Interviewer: The target is the DUF1918 domain-containing protein from Mycobacteriaceae.

Target sequence: MKATYYPPKTRVVVLAHAPLPHAGQRGTVVSTRNDAGEMWHRVRFGDGATAEYLAEELAGAESTSMNNQIPQEHRP

Starting minibinder: SYMGELIALYRLAMRMIKDALAAGADRRALDRIKNEILREFKPVMKDMANAKEGEKLRIRDRGVNLLNSKMRRVEAVLEAYLAQ

This is the structural model for those sequences.
Amino acid sequence: MKATYYPPKTRVVVLAHAPLPHAGQRGTVVSTRNDAGEMWHRVRFGDGATAEYLAEELAGAESTSMNNQIPQEHRP
Amino acid sequence: SYMGELIALYRLAMRMIKDALAAGADRRALDRIKNEILREFKPVMKDMANAKEGEKLRIRDRGVNLLNSKMRRVEAVLEAYLAQ
């Protein structure tokens, strides 16, 4: 569940105990950028808002909707 | 914004703790500081989110002072370790 990078289209959750916007909320990574060796993740939430997070501020979250159970990057 | 400044400083404090842990400094002390930040800084962020414009500077200064104090303790833990 914890990773050093969450590629675009990954479902994530902002760690609930973090003192950050959208803590505990689920969203989808829509883009990433590398800034001075730090990987930033732009996450879109259900209300359409976006914000950026570091990998250590997120955890992987599985969707139970149409995108469930097909983790693309972890197939053999 | 003041909210953005507080978030940036929180991220710096957490990076300092992560780096000190990776260097091998006292884990118990560093985890204590991390847990203090998580417990004590969250109310600051909630207050900022609910603040009237005239209250924002005072809340920002409170958060900055809190985080600077924690970061000085992280530095002290790392320095003590490196002096061994």

Designer: Every structure and outcome here is a computed prediction, and none is a measurement.

Interviewer: Take binder substitutions Y10D and K18R together. Would dropping that variant mean missing a better binder?

Designer: No, predicted binding declines sharply. On binder helix 1, Y10 lies against target P19 and L20, while K18 grazes target E56. The variant has no reliable placement. Trading an aromatic ring for a short acid beside nonpolar residues is the likelier cause, though the pair can't be separated. The starting sequence remains the working design.

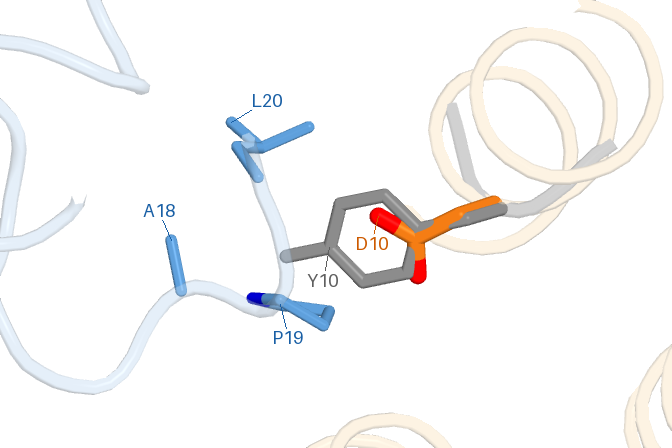
Y10D overlaid on the earlier pose near target A18, P19 and L20, with the old side chain gray, the new one orange and target residues blue. In every panel, a dashed line is a polar contact in that particular model; the text goes by what most predictions agree on, which may be fewer bonds.

Interviewer: What is the expected outcome of L38T with F41L?

Designer: Likely improved binding, and both enter the working design. On helix 2, threonine takes over leucine's contact with target H17, and leucine takes over phenylalanine's with target P19. The partners are unchanged, so the smaller side chains may simply fit this target loop more comfortably.

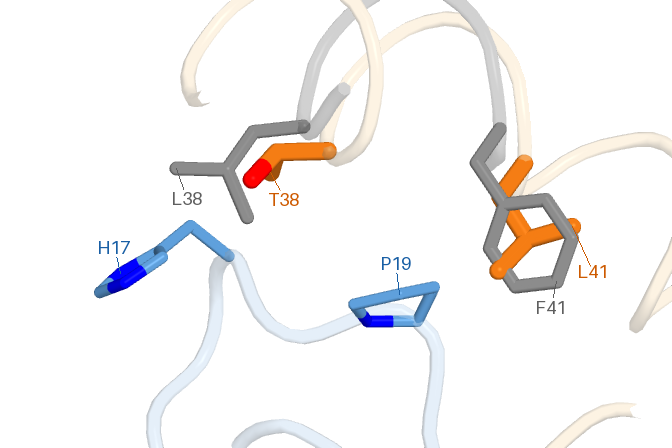
L38T and F41L beside target H17 and P19.

Interviewer: Is I7W with M45F likely to harm binding?

Designer: Yes, likely very harmful. Binder I7, on helix 1, meets target L20 and P21, and M45, on helix 2, meets target P19. With both aromatics, no dependable complex emerges. Either rigid ring could crowd the loop.

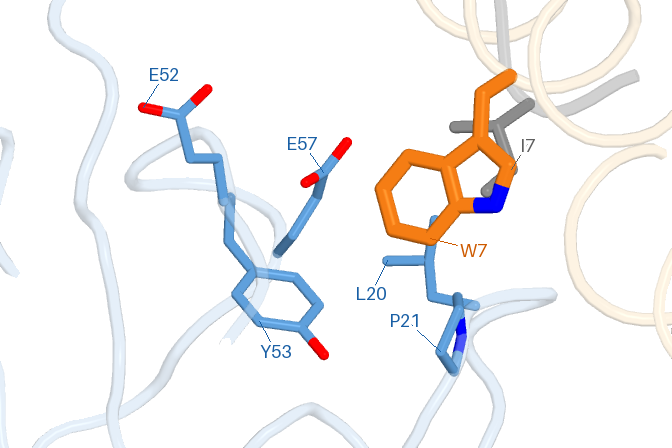
I7W among target L20, P21, E52, Y53 and E57.

Interviewer: Does L41F alone make a better binder?

Designer: No, a worse one, by prediction. The restored phenylalanine still touches target P19, as leucine does. Since binder T38 stays, this isolates a benefit from L41, perhaps because its branched shape suits the proline ring.

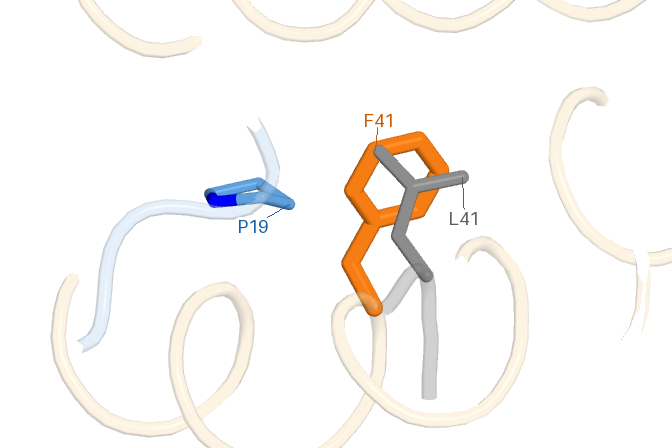
L41F next to target P19.

Interviewer: Would I miss a better binder by leaving out L41Y?

Designer: No, modelled binding declines. Tyrosine also keeps the contact with target P19, so the partner alone doesn't explain the loss. Both aromatics trail leucine, which suggests limited room for a flat ring.

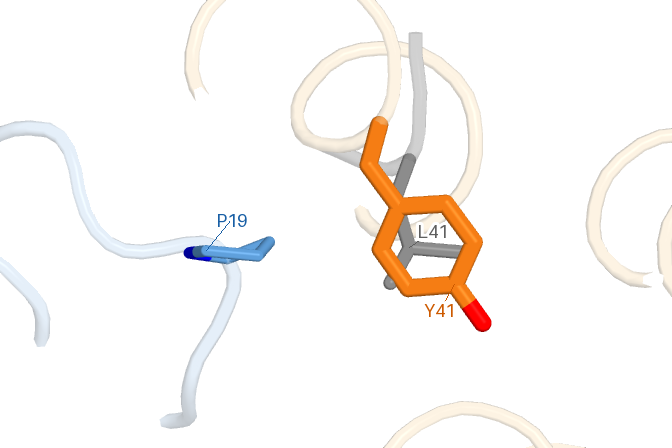
L41Y next to target P19.

Interviewer: How should M45L compare with the working design?

Designer: Binding is likely much impaired. Leucine reaches target P19 just as methionine does, so the contacts offer no clear reason. Methionine's longer, flexible chain may settle against the proline in a way a branched one cannot.

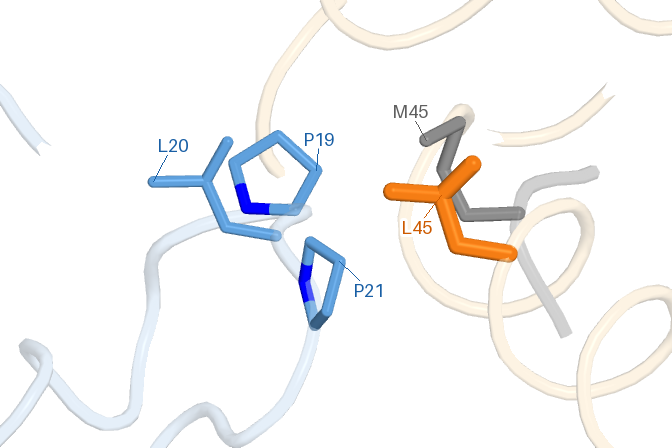
M45L near target P19, L20 and P21.

Interviewer: Is R11H likely to hurt binding?

Designer: No, it's likely beneficial, and H11 joins the working design. On helix 1, arginine rests on target W40, hydrogen-bonds to the backbone of E52 and forms a salt bridge with E57. Histidine gives up the backbone bond, sits against both W40 and E57, and hydrogen-bonds to E57. Binder K18 also gains a salt bridge to target E38. The compact polar ring may let the helix seat better.

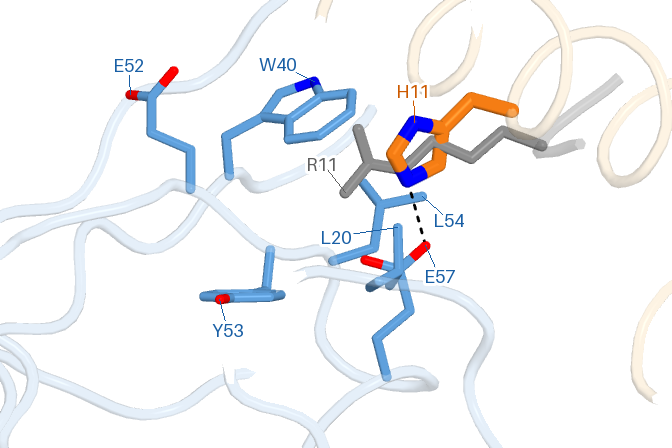
R11H among target W40, E52, L54 and E57.

Interviewer: Do I7Y and T38Q together make a better binder?

Designer: No, predicted binding is far worse. In the working design, I7 touches target P21 and T38 touches target H17, but the variant can't be placed with confidence. Both replacements are larger and could crowd the loop; I can't assign the loss to either.

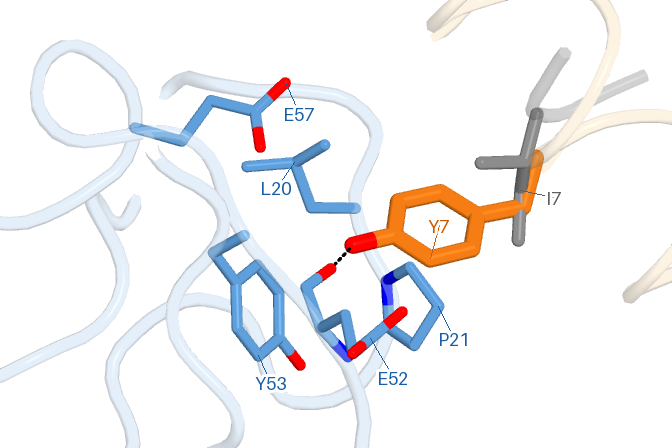
I7Y near target L20, P21, E52, Y53 and E57.

Interviewer: If I set aside H11K with L41F, do I lose a better binder?

Designer: No, expected binding falls steeply, and the bound arrangement becomes uncertain. Lysine could pair with target E57, but lacks the ring that histidine lays against target W40. Phenylalanine facing target P19 is already unfavorable alone, so lysine's share is unclear.

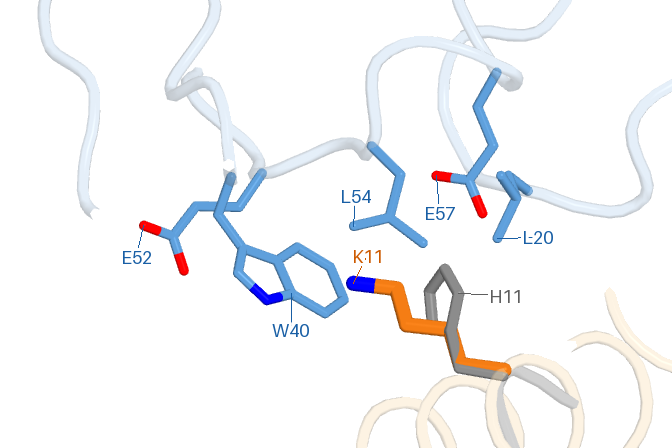
H11K overlaid on the earlier pose near target W40, E52 and E57.

Interviewer: What do you expect from H11Y?

Designer: Likely much weaker binding, with no trustworthy placement. A ring alone seems insufficient. Tyrosine is longer than histidine and may be unable to lie against target W40 while hydrogen-bonding to target E57.

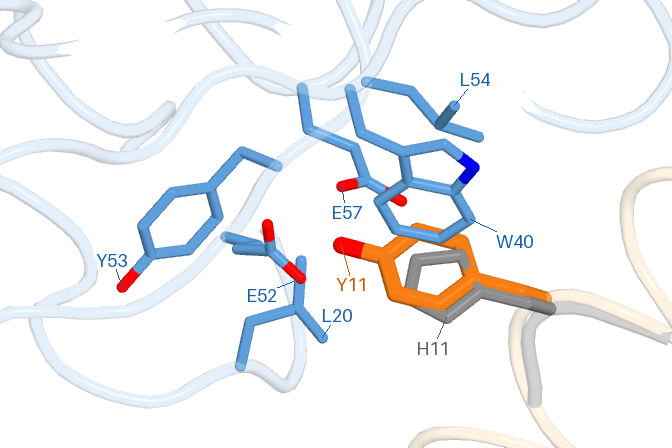
H11Y overlaid on the earlier pose near target W40, Y53 and E57.

Interviewer: Is K18V likely to be harmful?

Designer: Yes, the predicted harm is large. Binder K18 now forms salt bridges with target E38, on a strand, and E56, in a helix. The valine variant has no convincing bound structure. Being short and uncharged, valine cannot make those bridges, which probably accounts for the loss.

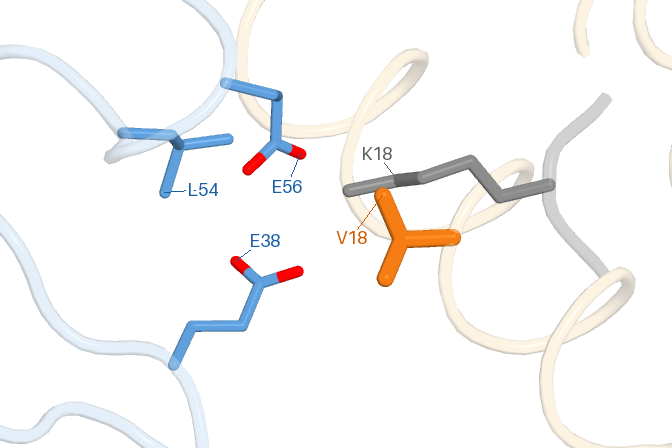
K18V beside target E38, L54 and E56.

Interviewer: Does H11S with R15Y improve the binder?

Designer: No, it's modelled as far worse, without a reliable docking position. Serine is probably too small to replace histidine against target W40 and E57. One turn along helix 1, tyrosine lacks the charge behind R15's salt bridge to target E38. Either loss could matter.

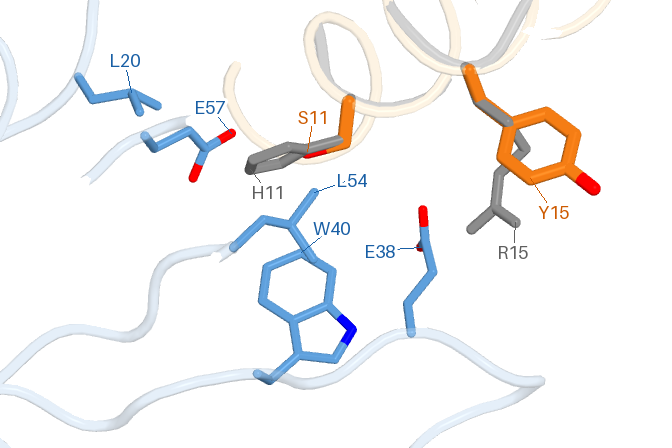
H11S and R15Y overlaid on the earlier pose near target E38, W40 and E57.

Interviewer: Would skipping I7M with T38I cost me a better binder?

Designer: No, computed binding drops heavily. Binder I7 meets target P21 and T38 meets target H17; the variant's contacts are too uncertain to read. Methionine loses isoleucine's branched shape, while isoleucine removes threonine's hydroxyl and adds bulk. Either might spoil the fit.

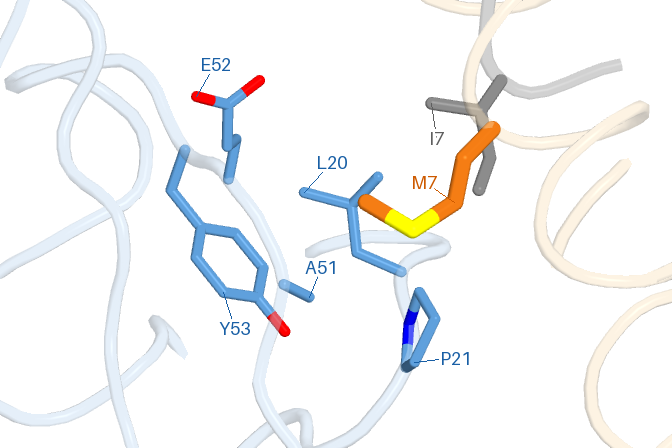
I7M near target L20, P21, A51, E52 and Y53.

Interviewer: Give me the expected outcome of H11R with R15Y.

Designer: Likely impaired binding. Arginine keeps contact with target W40 and E57, recovering its salt bridge to E57 and its bond to the E52 backbone. Tyrosine loses the bridge to target E38 and finds no stable partner. Binder K18 also loses its bridge to E38, and binder K42 its hydrogen bond to the backbone of target A18. Losing those links to E38 plausibly contributes.

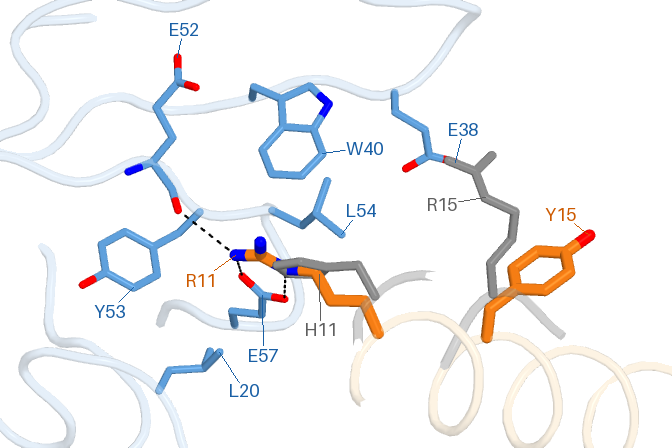
H11R and R15Y among target E38, W40, E52 and E57.

Interviewer: Would R15S with K18F be harmful?

Designer: Yes, likely severely, and no credible complex is predicted. Binder R15 pairs with target E38, and K18 with target E38 and E56. Serine and phenylalanine remove both positive charges, presumably leaving that acidic patch without partners.

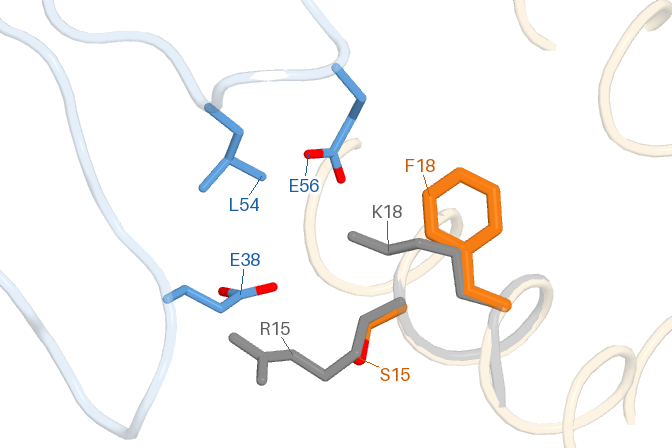
R15S and K18F overlaid on the earlier pose near target E38, L54 and E56.

Interviewer: Does Y10M make a better binder?

Designer: No, a much worse one in the prediction. Tyrosine covers target P19 and L20, whereas the methionine variant has no clear placement. Hydrophobic character alone seems inadequate here; the broad aromatic face may be what the loop needs.

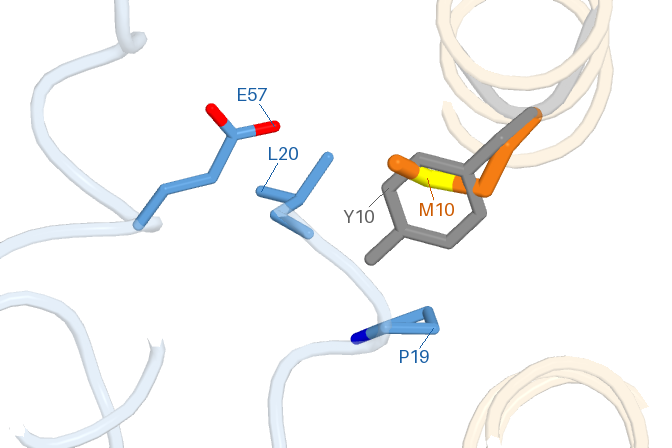
Y10M overlaid on the earlier pose near target P19, L20 and E57.

Interviewer: With binder H11 now in place, would omitting L41F mean missing a better binder?

Designer: No, predicted binding declines greatly. Leucine sits against target P19, and this time the phenylalanine variant can't be positioned reliably. The H11 design may tolerate the extra bulk less well, though the contacts don't show why.

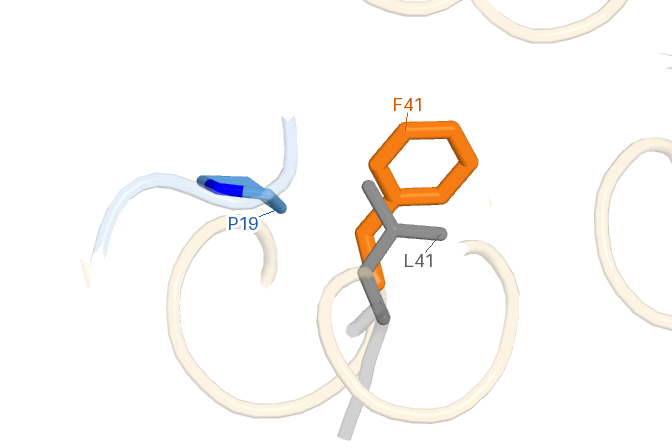
L41F beside target P19.

Interviewer: How is K18R expected to compare?

Designer: Likely comparable, so the working design keeps K18. Lysine bridges to target E38 and E56, and arginine only to E38. Set against the valine result, this suggests that a long, positive side chain matters more than the exact pairing.

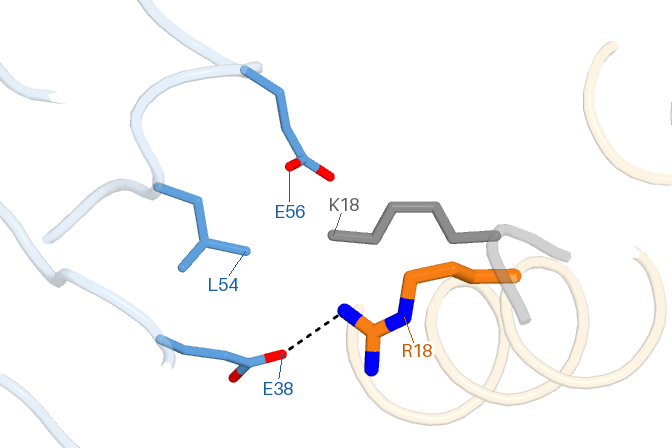
K18R beside target E38, L54 and E56.

Interviewer: Is M3L with M71K likely to harm binding?

Designer: No, it's likely beneficial, and both are carried forward. On helix 1, M3 has no consistent target contact, while leucine just brushes target P21. Position 71, on helix 3, has no lasting contact as either methionine or lysine. That light touch hardly explains the gain, and neither substitution can take the credit alone.

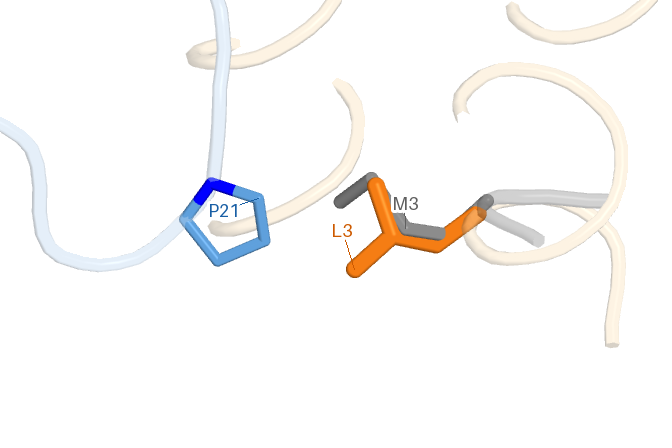
M3L near target P21.

Interviewer: Which design comes out best overall?

Designer: The one carrying M3L, R11H, L38T, F41L and M71K. Its predicted binding is far better than the starting design's, and its interface is modelled with confidence.

Final sequence: SYLGELIALYHLAMRMIKDALAAGADRRALDRIKNEITRELKPVMKDMANAKEGEKLRIRDRGVNLLNSKKRRVEAVLEAYLAQ

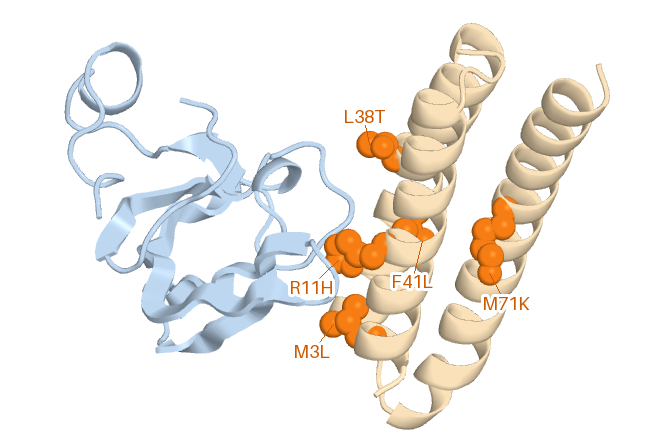
The final complex, with the target pale blue, the binder pale orange and side chains that differ from the start as orange spheres.

Interviewer: What does this target want from a binder?

Designer: Along the target loop from A16 to P21, the predictions favor closely fitted side chains. Binder I7 supplies a branched hydrophobic group for target L20 and P21, and binder Y10 an aromatic face for P19 and L20. Target P19 also prefers leucine at binder position 41 and flexible methionine at 45. The binder's small T38 meets target H17, and its K42 hydrogen-bonds to the backbone of target A16 and A18. Positions 7 and 38 change only alongside others, and 42 never changes, so those preferences are less certain.

Against target W40 and E57, the predictions favor histidine's compact, hydrogen-bonding ring at binder position 11. For target E38 and E56, they favor long, positive side chains: arginine at binder position 15, judging from paired substitutions, and lysine or arginine at 18.

They argue against aromatics at 41, leucine at 45, methionine at 10, tyrosine at 11 and removing the positive charges that face the acidic patch. Variants with bulky rings at 7 also fare poorly. Even a substitution that keeps the same target partner can weaken predicted binding, so shape appears to matter as much as chemical class.